The starting design is a 76-residue minibinder with no well-defined position on its target, an inosine/xanthosine triphosphatase from an unclassified Clostridium. All structures and binding outcomes here are predictions, with no measurements behind them.

Target sequence: MKILIGTKNKGKIEGAKRAFEKYFKDVTIEGISVESEVADQPVNDEILQGAKNRVKNLKKYAEENMIEADFFVAMESGITDKFGTWLNLTTVYIENKAEEGAVGFGPAYPIPDRYIDEIRKKELSYVLAKLFESKELKAPQGGIFQLSHGQVTRIDLAEQAFLMALTCFINGGIWK

Starting binder: QKKLTVEDVFENHDKLKKYVKERLKGEDSDIDPDDSSDFRYYVLRAAIKLARRRGDGDERSVDDIDVEDLIDVIRQ

Each round edits the baseline, the best design so far. Edited residues are always the binder's.

## Round 1: D30G+D32R

Two loop aspartates, neither with assignable contacts, become glycine and arginine. The variant should bind less tightly than the baseline, according to the prediction, and is dropped. Neither design docks reliably, so contacts offer no explanation.

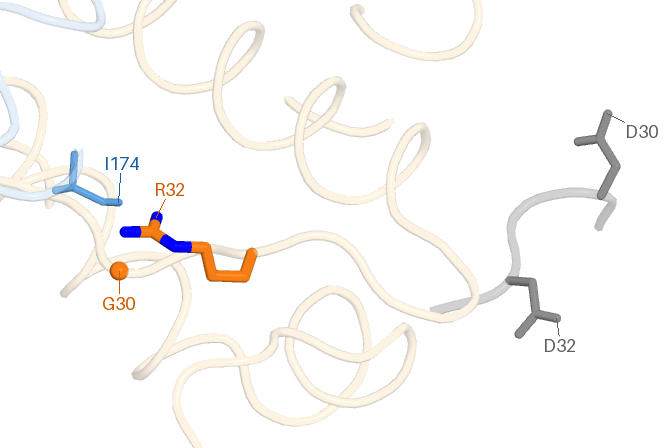
D30G+D32R and target I174, with the old binder laid onto the new pose; old side chains are gray, new ones orange and target residues blue. Throughout, dashed lines are the polar contacts of just the one model drawn; the text goes by what most predictions agree on, which may be fewer bonds.

## Round 2: D34N+R45E

Loop residue D34 and helix 2 residue R45 have no defined partners. In the model, the edits make the binder stickier toward the target, and both are kept. A clear pose emerges: N34 hydrogen-bonds to target S33, rests against V34 and E35, and makes a backbone hydrogen bond to target R54. E45 hydrogen-bonds to target S134. Either edit could be responsible.

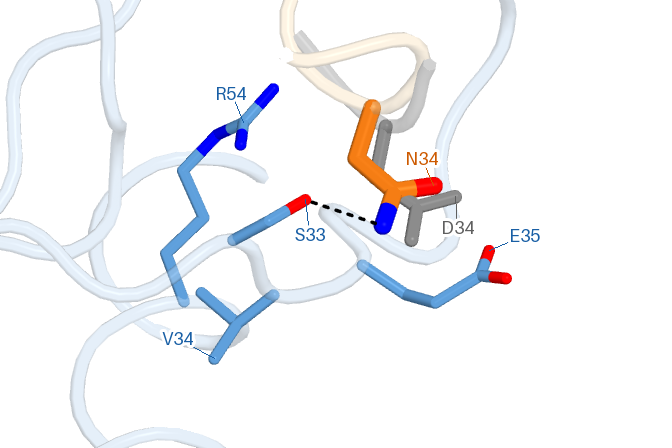
D34N with target S33, V34, E35 and R54.

## Round 3: D28N+D32Q

In the loop, D28 forms a salt bridge with target K8, while D32 hydrogen-bonds to target T7, S33 and the K8 backbone. Following the edits, predicted binding is severely impaired, so the baseline stands. The pose becomes uncertain, perhaps because neutral amides cannot replace carboxylates beside a lysine and several hydrogen-bond donors.

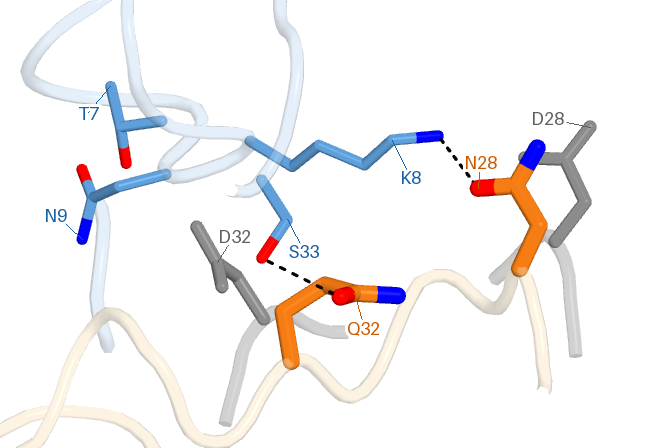
D28N+D32Q with target T7, K8, N9 and S33.

## Round 4: F10Y+N34Q

F10 in helix 1 lies against target Y126, A129 and K130, and N34 hydrogen-bonds to target S33. With these edits, computed binding stays about where it was, and neither is kept. Both new residues retain their partners and add backbone-mediated hydrogen bonds. Contacts lost at binder S37, L44 and E45 may offset those gains.

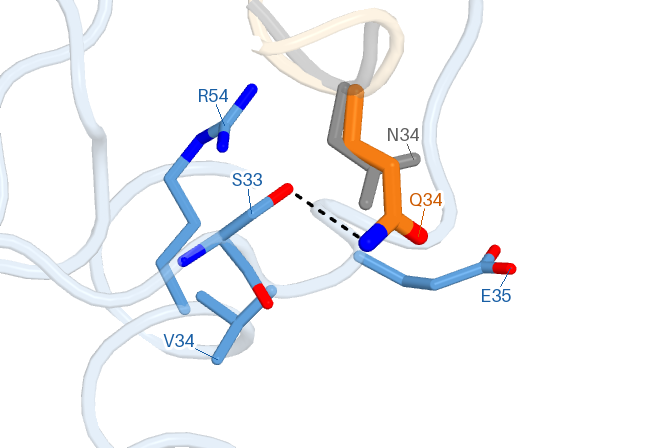
N34Q with target S33, V34, E35 and R54.

## Round 5: S37G+E45M

In helix 2, S37 makes a backbone hydrogen bond to target S125, and E45 bonds to target S134. The variant is expected to bind more tightly and becomes the baseline. G37 makes backbone bonds to both target E123 and S125, while M45 meets target A129 and L137. Glycine may allow a closer approach, and methionine plausibly suits the nonpolar patch.

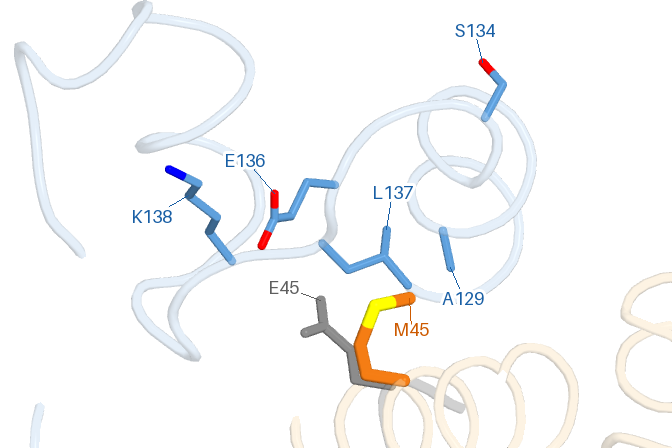
E45M with target A129, S134 and L137.

## Round 6: Y41F+M45R

Y41 in helix 2 touches target S125 and A129, and M45 covers target A129 and L137. The edits render the modelled binder less sticky and are discarded. F41 shifts to target L137, K138 and A139, but R45 only grazes L137. Trading methionine's nonpolar packing for a charge is a likely cost.

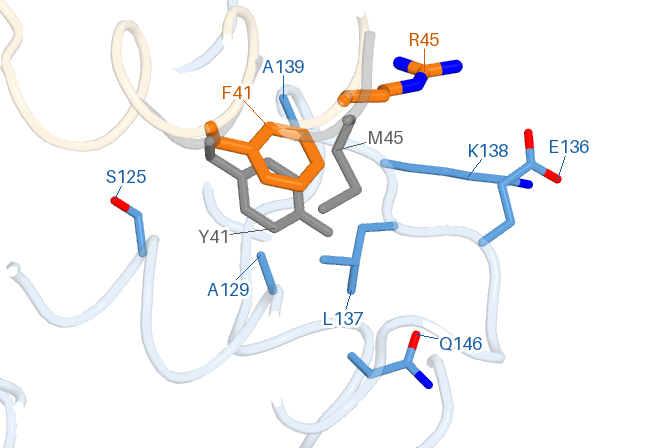
Y41F+M45R with target S125, A129, L137, K138 and A139.

## Round 7: F10W+M45Y

F10 contacts target Y126, A129, K130 and E133, while M45 sits on target A129 and L137. After the edits, the complex shows weaker predicted binding, and the baseline holds. W10 gains no partners, and Y45 exchanges target A129 for K138. The bulkier rings may fit this surface less well.

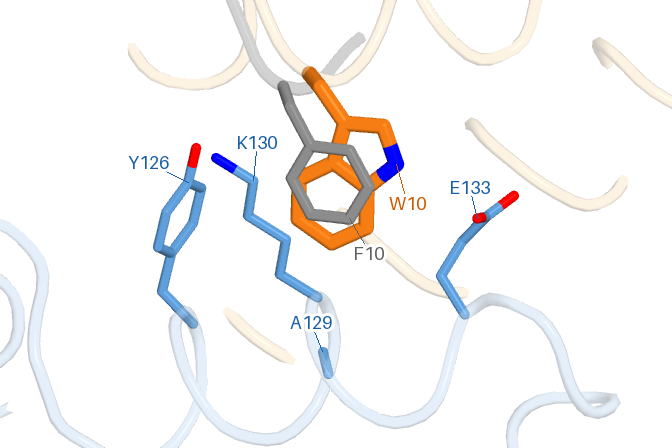
F10W with target Y126, A129, K130 and E133.

## Round 8: D32Q+R52K

D32 bonds to target T7, K8 and S33, and R52 in helix 2 pairs with target E133 and bonds to its backbone. Here computed binding gets much worse, and both edits are dropped. No dependable pose remains. Glutamine lacks aspartate's charge, and lysine may not reproduce arginine's hydrogen bonds.

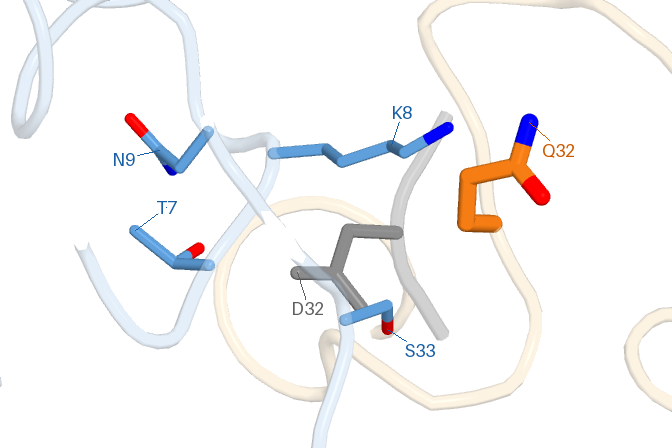
D32Q with target T7, K8, N9 and S33.

## Round 9: F10L+D35L

F10 lies along the target helix from Y126 to E133. Loop residue D35 hydrogen-bonds to target T7 and N9 and forms a salt bridge with target K12. The variant is predicted to bind far less tightly and is rejected. It has no settled position, plausibly because leucine supplies neither D35's polar bonds nor F10's broad ring.

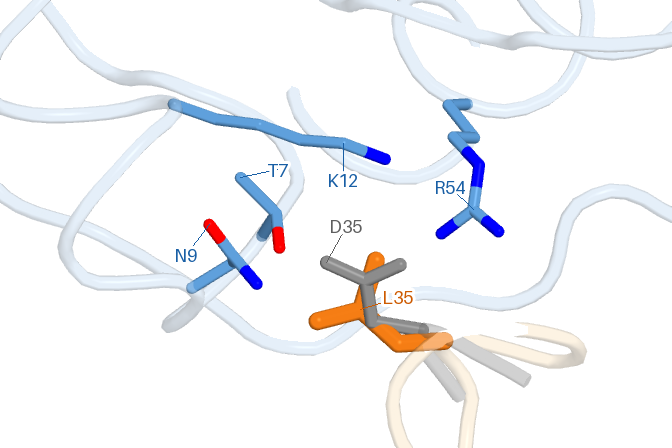
D35L with target T7, N9, K12 and R54.

## Round 10: R40I+Y41F

R40 in helix 2 pairs with target E123 and touches target K122 and Y126, while Y41 meets target S125 and A129. The edits make the binder stickier in the prediction and are carried forward. I40 only brushes the target, and F41 nestles against target A129, L137 and A139. This nonpolar packing may outweigh the lost salt bridge, which also points to M45R as the liability in round 6.

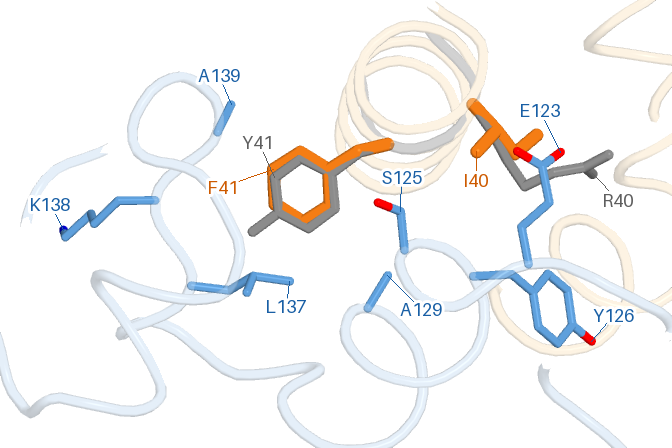
R40I+Y41F with target E123, S125, Y126, A129, L137 and A139.

## Round 11: D32R+L44E

D32 holds target T7, K8 and S33, and L44 in helix 2 leans on target Y126. Following the edits, modelled binding is greatly impaired, so neither stays. Docking becomes unreliable. The likely trouble is a positive charge near target K8, a carboxylate against an aromatic ring, or both.

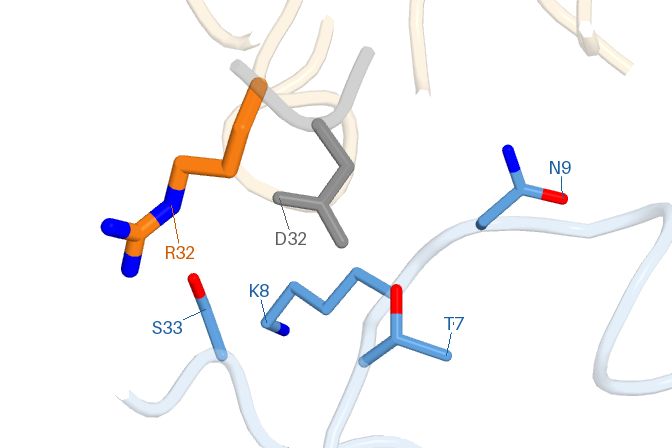
D32R with target T7, K8, N9 and S33.

## Round 12: Y42N+K49Q

In helix 2, Y42 rests on target A139 and P140, whereas K49 has no lasting target contact. For this pair, predicted binding stays roughly level, and the baseline is unchanged. N42 scarcely reaches target A139, and Q49 still has no partner, suggesting the ring at 42 is dispensable.

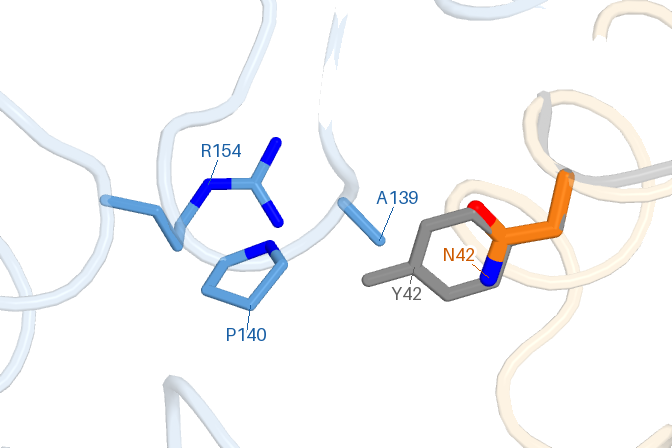
Y42N with target A139, P140 and R154.

## Round 13: S36R+Y42F

S36 in helix 2 touches target D40 and hydrogen-bonds to target E123, while Y42 meets target A139 and P140. The variant is expected to bind less tightly and is set aside. R36 gains a salt bridge to target D40 but loses the E123 bond and approaches target R54, which probably repels it. F42 retains only target A139.

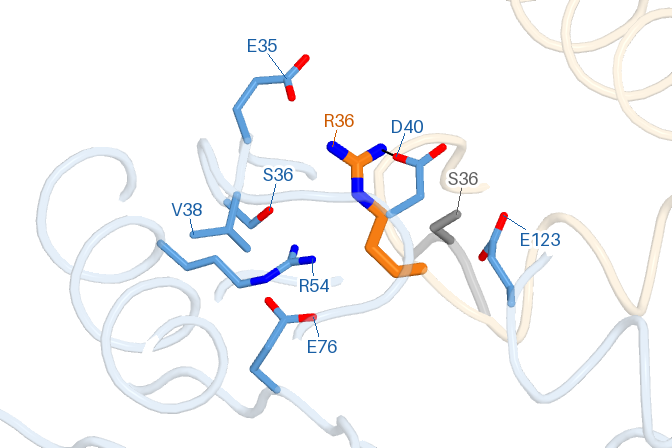
S36R with target D40, R54 and E123.

## Round 14: H13E+N34I+D35R+D38T

H13 in helix 1 touches target K122 and Y126, and N34 bonds to target S33. D35 and helix 2 residue D38 form salt bridges with target K12 and R154, respectively. The edits leave the modelled binder far less sticky, and none is kept. No clear pose survives. Removing both bridges and placing arginine beside target K12 probably contributes.

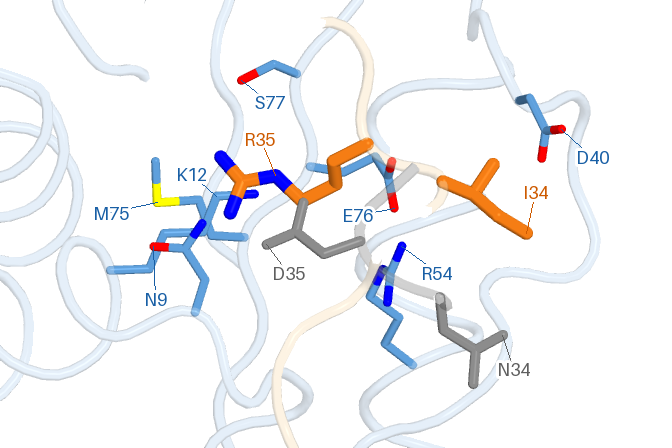
N34I+D35R with target N9, K12, D40 and R54, the variant laid onto the earlier design's pose.

## Round 15: H13S+D30S+Y42N+I48V

H13 rests against target K122 and Y126, D30 pairs with target K10, and Y42 covers target A139 and P140. I48 in helix 2 has no consistent partner. After the edits, the complex shows improved computed binding, and all four enter the baseline.

S13 hydrogen-bonds to target K122, which also gains a salt bridge from binder D14. V48 and F10 reach target E133, while S30 and N42 contribute little contact. Smaller side chains may let the helices seat better, though no single edit can be credited.

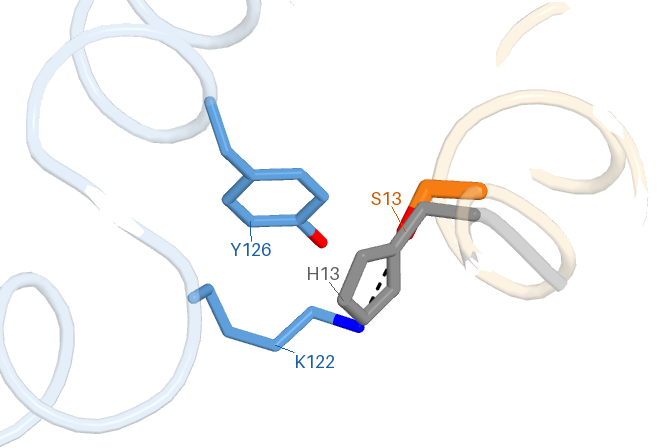
H13S with target K122 and Y126.

## Round 16: F10N+D32E

F10 contacts target Y126, A129, K130 and E133, and D32 bonds to target T7, K8 and S33. With these edits, predicted binding gets far worse, and the baseline remains. The binder cannot be placed reliably. Asparagine gives up the aromatic surface, and glutamate, though still negative, may be too long.

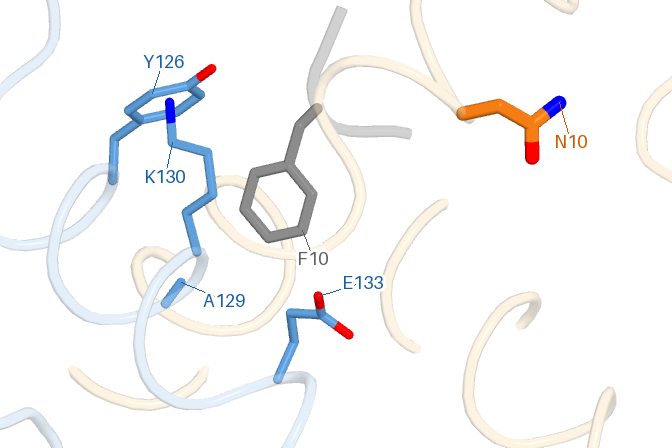
F10N with target Y126, A129, K130 and E133, the variant laid onto the earlier design's pose.

## Round 17: N34I+M45W

N34 engages target S33, V34, E35 and R54, and M45 touches target A129. The variant should bind much less tightly, by the prediction, and is dropped. I34 keeps only target E35, and W45 meets target L137 instead of A129. Lost loop hydrogen bonds and excess bulk at 45 are both plausible causes.

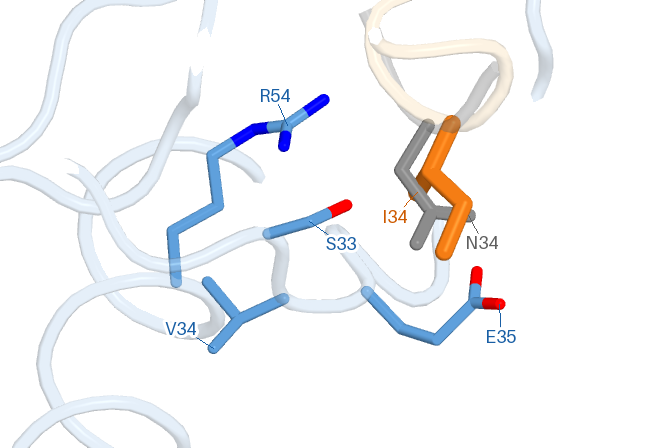
N34I with target S33, V34, E35 and R54.

## Round 18: I40N+R52L

I40 skims target E123, S125 and Y126, while R52 forms a salt bridge with target E133. The edits render the binder much less sticky in the model and are not kept. Its placement becomes uncertain. Losing the bridge is a likely cause, although asparagine may also destabilize helix 2.

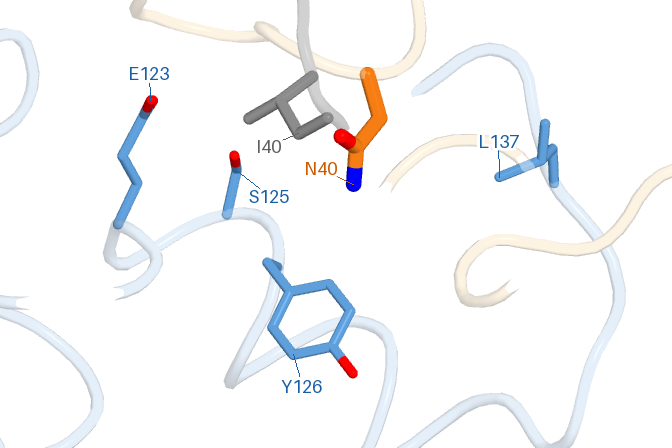
I40N with target E123, S125, Y126 and L137.

## The final design

The best design comes from round 15 and carries H13S+D30S+D34N+S37G+R40I+Y41F+Y42N+R45M+I48V. It is predicted to bind far better than the start, through a well-defined interface.

Final binder: QKKLTVEDVFENSDKLKKYVKERLKGEDSSIDPNDSGDFIFNVLMAAVKLARRRGDGDERSVDDIDVEDLIDVIRQ

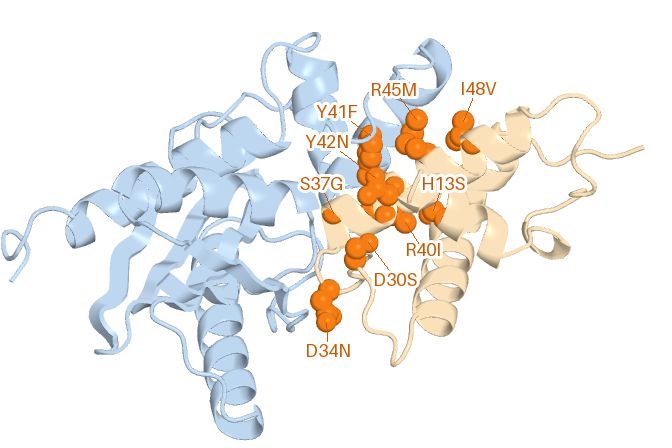
The final complex, with the target pale blue, the binder pale orange and side chains that differ from the start as orange spheres.

## What this target wants

Because edits always come in groups, preferences at single positions are inferences. The predictions favor short acidic and polar side chains in and just after the binder's loop. D28, D35 and D38 pair with target K8, K12 and R154, respectively. D32 hydrogen-bonds to target T7, K8 and S33, and an amide at 34, asparagine or glutamine, bonds to target S33. Small residues at 36 and 37 suit the surface around target E123 and S125.

Around target Y126 and A129, the predictions favor nonpolar packing from binder F10, F41, L44 and M45, with tyrosine tolerated at 10. Polar contacts flank this patch: S13 and D14 engage target K122, K17 pairs with target D40 and E123, and R52 pairs with target E133. The salt bridges from binder positions 30 and 40 and the ring at 42 appear expendable.

The predictions argue against replacing binder D32, D35 or R52, and against leucine, asparagine or tryptophan at 10, isoleucine at 34, arginine at 36, glutamate at 44, and arginine or a large aromatic at 45.